# Antibody Fv substitutions at an acidic loop of a GNAT acetyltransferase

Target, a GNAT family acetyltransferase from Lachnospiraceae (possibly a single domain): MIDRHSLLALNFYKKSPFTGSDGNMRYRVEKIEFPIPDTEDEKEVKLQATIWPGPFAFAKTDEEKMTRQTADFSEEGLCALVDWLNEKQPEF

Starting Fv: VH: EVQLVESGGGVVQPGRSLRLSCAASEFTFSDHAMHWVRQAPGKGLEWVALILKKGEKKYYADSVKGRFTISRDNSKNTLYLQMNSLRAEDTAVYYCARIVRDSGGGYYGEEVWGQGTTVTVSS VL: EIVMTQSPAFMSATPGDKVNISCKASQDIIFLVNWYQQKPGEAAIFIIQESSQQVPGISPRFSGSGYGTDFTLTINNIESEDAAYYFCLQLFSKPRTFGGGTKVEIK

Co-folded model of the target and the binder:
């Protein structure tokens, strides 16, 4: 089981992704930034978790093995991603 | 129910101009960005133009840039497309569309298209 | 300009089939793809938002997936009323661009 203390403080994600594992599930949590459709130049910032089966790192794993979930860029969003990671872990 | 009704289509000669209108009802028109999309006979969809909700910014497909002008009158709930220097390849059904997404989760299922108006450019 | 390459251009299916339609972007667009259904003589209708999100009022037989450049619309248990053109649209940048479309016919 992954708890919130297994992930880093929110401020870390402003600059860097974090990669961890729980059993055969590997995960990466990172900031994503993308354009808001139908606006001039507004951008949206979210947290995104990516999960995949081991044993290989993110860069060595095919995209079809990956599953993703987004959340608000906030402490509540990180907690929501922890819940999602725990929900998905039994599938690995 | 939300409705978009296009008008102003017709048959025109190459090099002429035509102005399309799209009348909006049953929603707050000034809260939404608006699009024009066209479909040539037997062909796929082509995005034509976008205007932001206050008219502050306009965007065009390369195929129409410099010839077409999108505009809106929020007091009349009406979207316009001024089409100048018309060419045979502009022959299509023209649809107006309301497409909205916000940062808080978007407007799922709120996208609405009109039934279209036909423009035929033929000599 | 982002090119959306859609395949197949045409397909025929039997009621009850599972059908997959592919859309490939010329660059990474993350999840910013919408899917539309257009029946002959009608305006297109919105069926899938941002790669995988179900549109309210649309049959759950329609689903979408994909991230980055490769996207799929899936129609489970296809029915005769699903005969239509299907289009993807990228929302990542302007100008917006549609895929070339897939015509689905039902036997």

The site is the target loop I36–E42, rich in acidic residues, together with strand residues I32, F34, P35, E44, Q48, R68 and T70. Binder residues are labelled HC (heavy chain) or LC (light chain) and numbered sequentially along each chain; unlabelled residues belong to the target. All structures and binding outcomes here are computed, and none comes from an experiment.

Initially, D38 lies against HC A33, HC L50 and HC L52, hydrogen-bonds to HC H35 and forms a salt bridge with LC R96. The light chain also covers F34, P35 and P37, while framework residue LC Y67 reaches Q48 and R68. Each mutant is built on and compared with the current lead, at first the starting Fv.

## CDR-L3 and CDR-H2 along the acidic loop

The first mutant combines LC F31->V, LC L91->E and LC K94->S, with no predicted change in binding. Valine keeps the F34 contact, but glutamate only grazes P37, where leucine rested. Serine trades a hydrogen bond to the T39 backbone for bonds to D38, and HC R101 moves from P37 to the P35 backbone. These exchanges may offset one another, and none is kept.

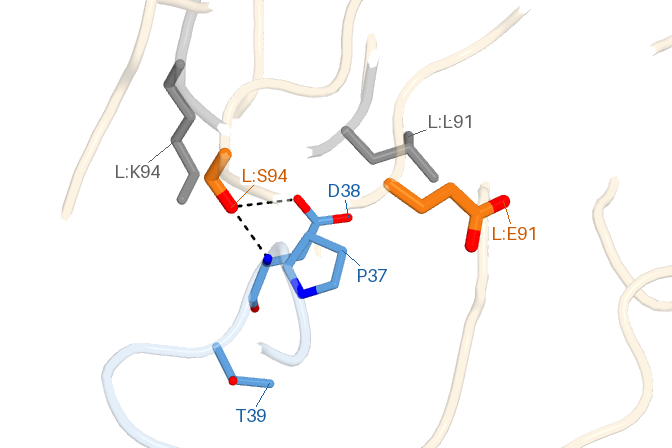
LC K94->S and LC L91->E near P37, D38 and T39, with the old binder overlaid on the new pose (old side chains gray, new ones orange, target residues blue). Only one of the repeated predictions is pictured each time, with dashes for its possible hydrogen bonds; the description keeps to bonds found in a majority of the models.

HC L52->N, HC E56->D and HC D102->L together bring a predicted loss. In CDR-H2, asparagine offers a hydrogen bond to E40 in place of leucine's broad contact with D38, T39 and E40, and the new aspartate sits near the similarly charged E40. HC L102 merely brushes E44 and K46. The Fv repositions, gaining a salt bridge from HC K57 to D41 but losing the LC L91 and LC K94 contacts. Reduced packing and charge repulsion are both plausible causes.

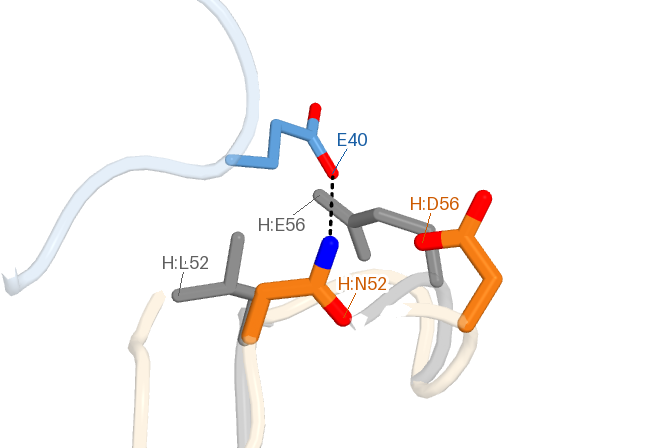
HC L52->N and HC E56->D beside E40, with the old binder overlaid on the new pose.

With LC L91->R alone, the Fv is expected to be a weaker binder. No reliable pose emerges, so the reason is an inference: a long, charged side chain probably fits poorly where leucine met the nonpolar P37 ring.

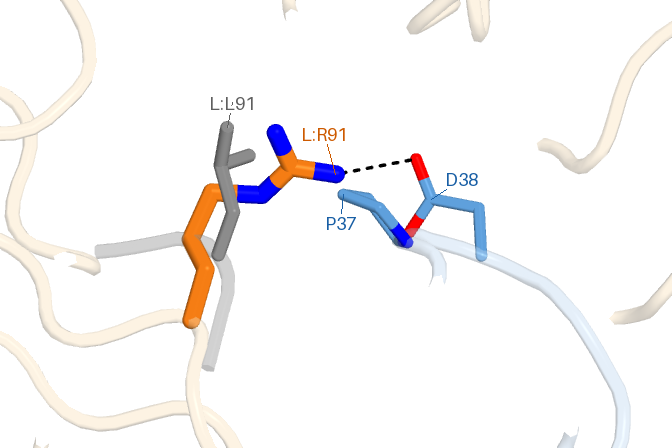
LC L91->R near P37 and D38.

Combining HC L52->Y, HC I99->D and LC F92->K gives a large predicted loss. The complex cannot be modelled with confidence. Tyrosine may crowd the loop, aspartate may repel D38, and lysine removes an aromatic partner of P35, but their effects cannot be separated.

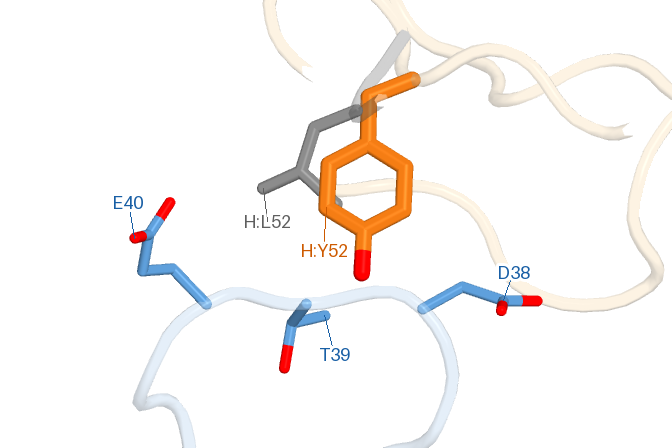
HC L52->Y near D38, T39 and E40.

## CDR-H3 and the light chain around P37

HC D102->Y, LC K94->R and LC R96->Y yield a predicted gain. LC R94 hydrogen-bonds to the backbone of both T39 and E40, where lysine reached only T39. LC Y96 gives up the D38 salt bridge for a bond to the P37 backbone. HC position 102 makes no lasting contact before or after, although removing its negative charge may suit this acidic surface. All three substitutions enter the current lead.

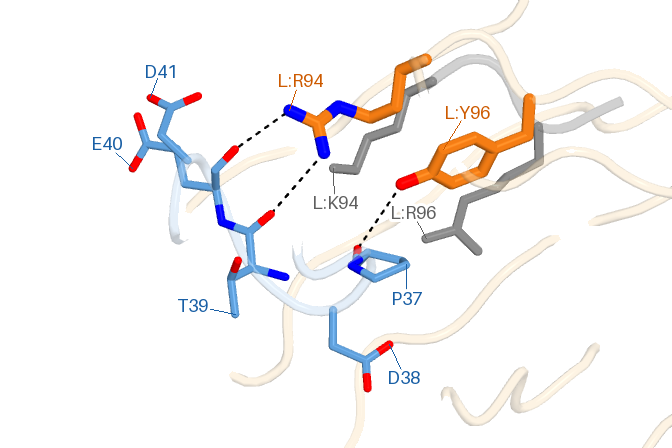
LC K94->R and LC R96->Y along the loop from P37 to D41.

HC R101->Y leaves predicted binding essentially unchanged. Tyrosine preserves the P37 contact without the E44 salt bridge, suggesting that this ion pair contributes little. Arginine stays.

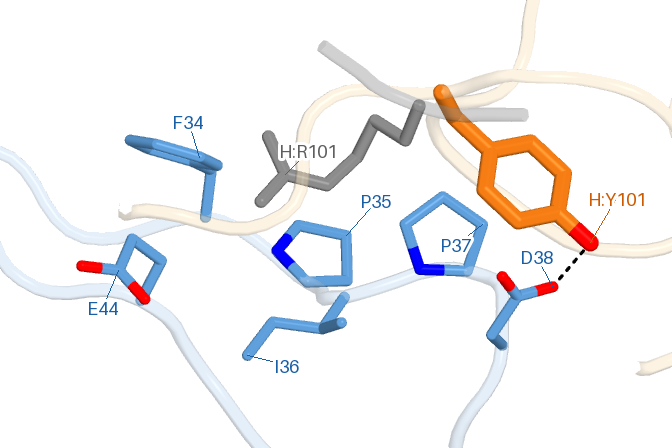
HC R101->Y amid F34 through D38 and E44.

The mutant carrying HC I99->E, LC L91->P and LC Y96->V is expected to bind more weakly. Glutamate places a negative charge near D38, proline loses leucine's hold on P37, and valine cannot make tyrosine's hydrogen bond. The Fv settles differently: HC K53, HC Y59 and HC Y102 find contacts, while HC A33 leaves D38, and HC L52 and HC K57 leave E40.

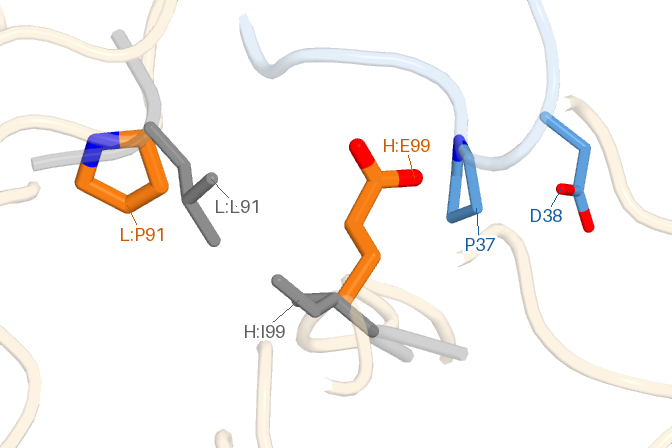
HC I99->E and LC L91->P near P37 and D38.

A predicted gain follows from HC I99->G, LC I30->V and LC F92->Y. Locally, little improves: glycine, like isoleucine, hardly meets D38, valine loosens the F34 contact, and tyrosine still rests on P35. Elsewhere, HC L50 meets D38, HC Y102 meets I36 and LC L32 meets P37, while the E44 salt bridge and the LC Y96 bond to P37 disappear. The smaller side chains may let the loop seat more closely. This mutant becomes the current lead.

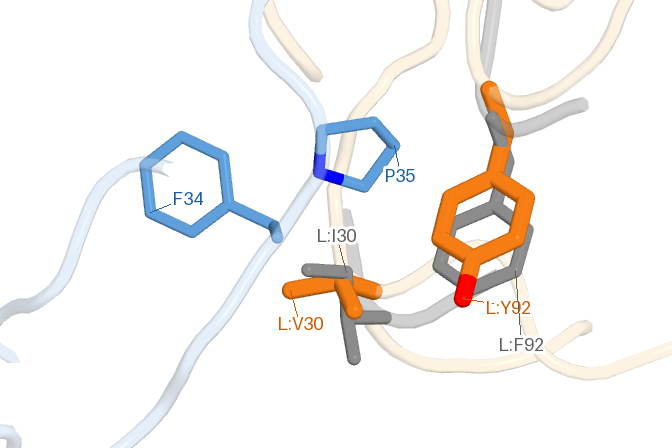
LC F92->Y and LC I30->V beside F34 and P35.

## The heavy-chain loops around D38

For HC L52->E, HC Y59->K and LC Y96->L, the predicted loss is large. No dependable structure is obtained. Glutamate would face D38 and E40, and leucine cannot supply the hydrogen bonds that LC Y96 now makes to D38. HC Y59 had only marginal contact with T39 and E40, so its role is less clear.

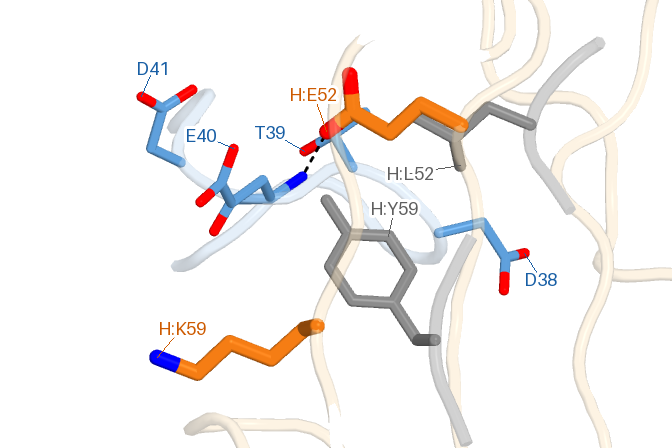
HC L52->E and HC Y59->K near D38, T39, E40 and D41.

HC V100->P is predicted to be neutral. Both side chains only skim D38, so little is at stake in this arrangement, and valine is retained.

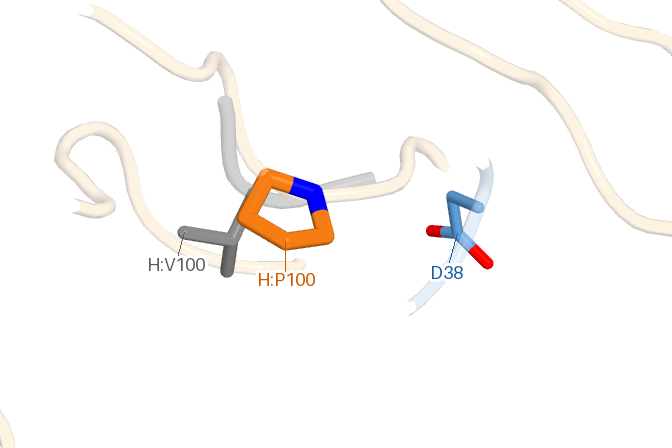
HC V100->P beside D38.

The single substitution HC L52->H produces a predicted loss. Histidine touches E40 but gives up D38 and T39. Because nothing else is substituted, this supports the idea that leucine's aliphatic shape suits the loop, consistent with the asparagine, tyrosine and glutamate mutants.

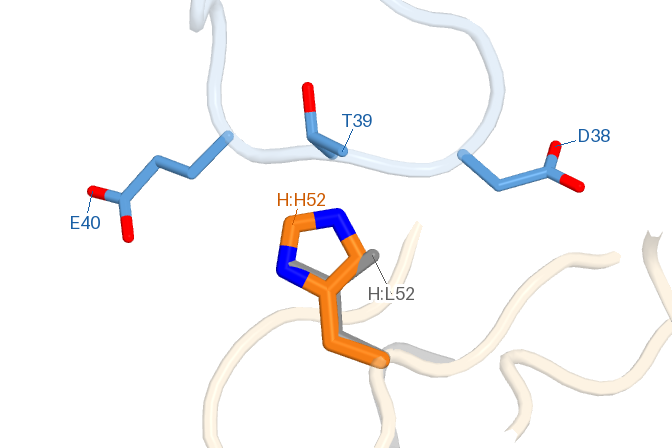
HC L52->H near D38, T39 and E40.

With HC G109->Y, the Fv is expected to be a stronger binder. Glycine had no stable contact, whereas tyrosine lies against P37, a favorable pairing of aromatic and proline rings. HC H35 now also packs against D38, and HC V100 gains contact with P37 and a backbone hydrogen bond to D38. The added ring appears to tighten the surrounding fit, and it joins the current lead.

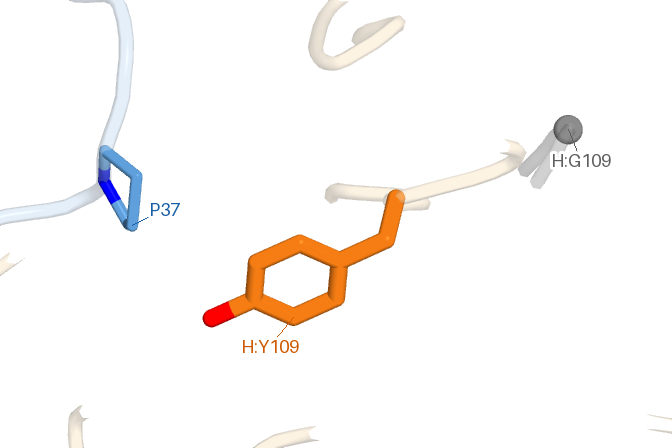
HC G109->Y beside P37, with the old binder overlaid on the new pose.

HC G99->S, HC V100->L and HC Y107->F result in a predicted loss. Serine remains marginal to D38, but leucine loses valine's P37 contact and backbone bond to D38. Phenylalanine disengages from F34, I36 and E44, which HC Y107 covered, and HC H35 loses its packing against D38. These conservative substitutions may together reshape CDR-H3.

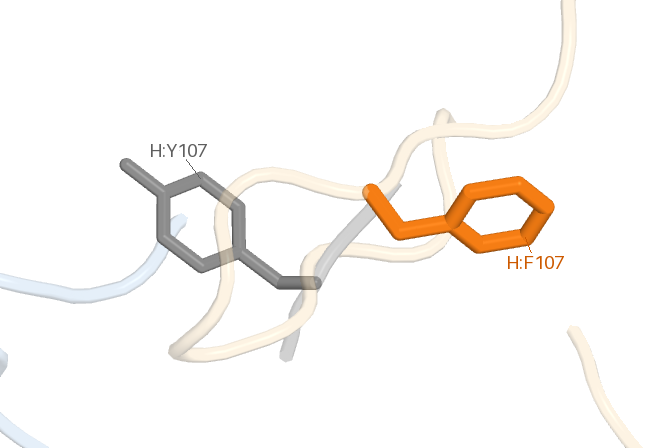
HC Y107->F, with the old binder overlaid on the new pose and no target residue near enough to show.

## The flanks of the loop and the F34 strand

Predicted binding holds steady with HC L50->G, LC Y92->E and LC R94->K. Glycine drops the D38 contact, glutamate still lies against P35, and lysine keeps the T39 backbone bond without arginine's salt bridge to D41. The lost contacts seem dispensable here, and the current lead stands.

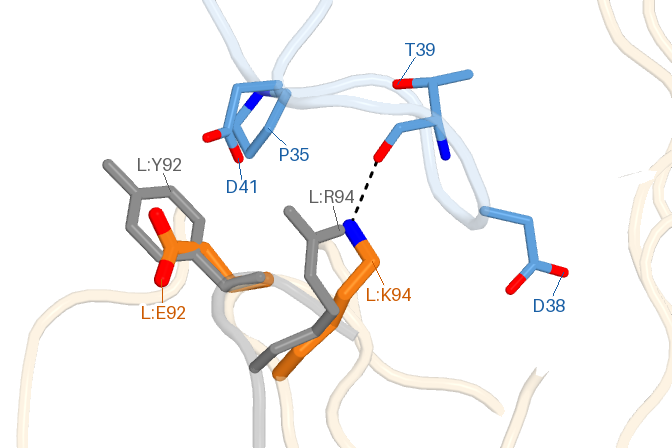
LC R94->K and LC Y92->E near P35, D38, T39 and D41.

HC L50->M likewise makes no appreciable predicted difference. Methionine meets D38 as leucine does, again suggesting a tolerant position, and is not adopted.

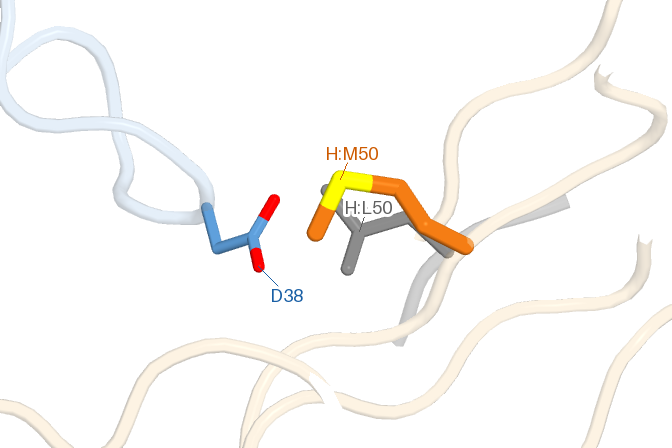
HC L50->M beside D38.

The combination of HC V100->F, LC F31->E and LC R94->Q is expected to be a much weaker binder. Its placement on the target is uncertain. Phenylalanine may be too bulky beside P37 and D38, glutamate replaces a nonpolar partner of I32 and F34, and glutamine cannot form the D41 salt bridge.

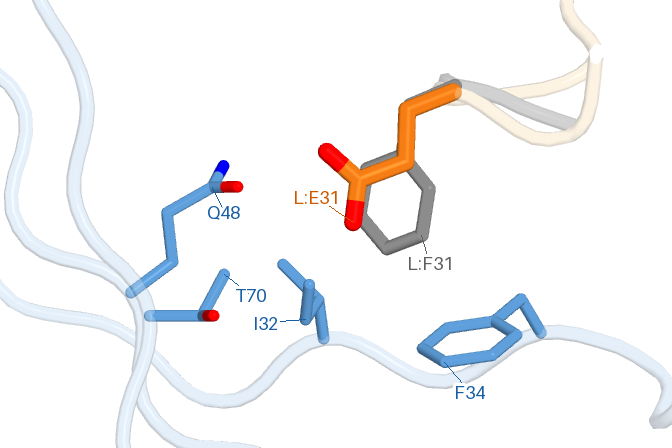
LC F31->E near I32, F34, Q48 and T70, with the mutant overlaid on the earlier pose.

## The resulting interface

The best design carries HC I99->G, HC D102->Y, HC G109->Y, LC I30->V, LC F92->Y, LC K94->R and LC R96->Y. Its predicted gain over the starting Fv is large, and confidence in the modelled interface is moderate.

Final Fv: VH: EVQLVESGGGVVQPGRSLRLSCAASEFTFSDHAMHWVRQAPGKGLEWVALILKKGEKKYYADSVKGRFTISRDNSKNTLYLQMNSLRAEDTAVYYCARGVRYSGGGYYYEEVWGQGTTVTVSS VL: EIVMTQSPAFMSATPGDKVNISCKASQDIVFLVNWYQQKPGEAAIFIIQESSQQVPGISPRFSGSGYGTDFTLTINNIESEDAAYYFCLQLYSRPYTFGGGTKVEIK

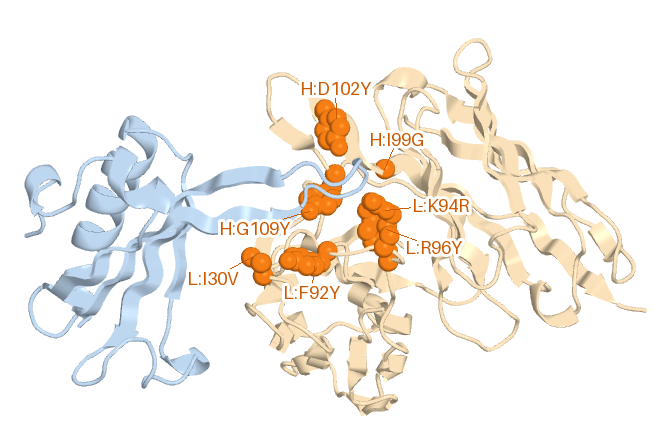
The final complex, with the target pale blue, the binder pale orange and side chains that differ from the start as orange spheres.

The predictions favor aromatic and aliphatic cover for the target's F34–P37 stretch. Tyrosine at HC 109, against P37, is the one gain traced to a single substitution. HC Y102, HC Y107, LC F31, LC L32 and LC L91 extend that cover. Around D38 and T39, the models favor leucine at HC 52 and a compact residue at HC 100, with hydrogen bonds from HC H35, LC Y96 and a basic residue at LC 94. Glycine at HC 99 accompanies a gain, though it is never tested alone.

HC 50 and HC 101 tolerate the alternatives tried, and salt bridges to D38, D41 or E44 each appear replaceable. The predictions disfavor arginine at LC 91 and polar or aromatic residues at HC 52. On evidence from combined substitutions only, they also disfavor larger residues at HC 100 and new acidic side chains facing D38 or E40.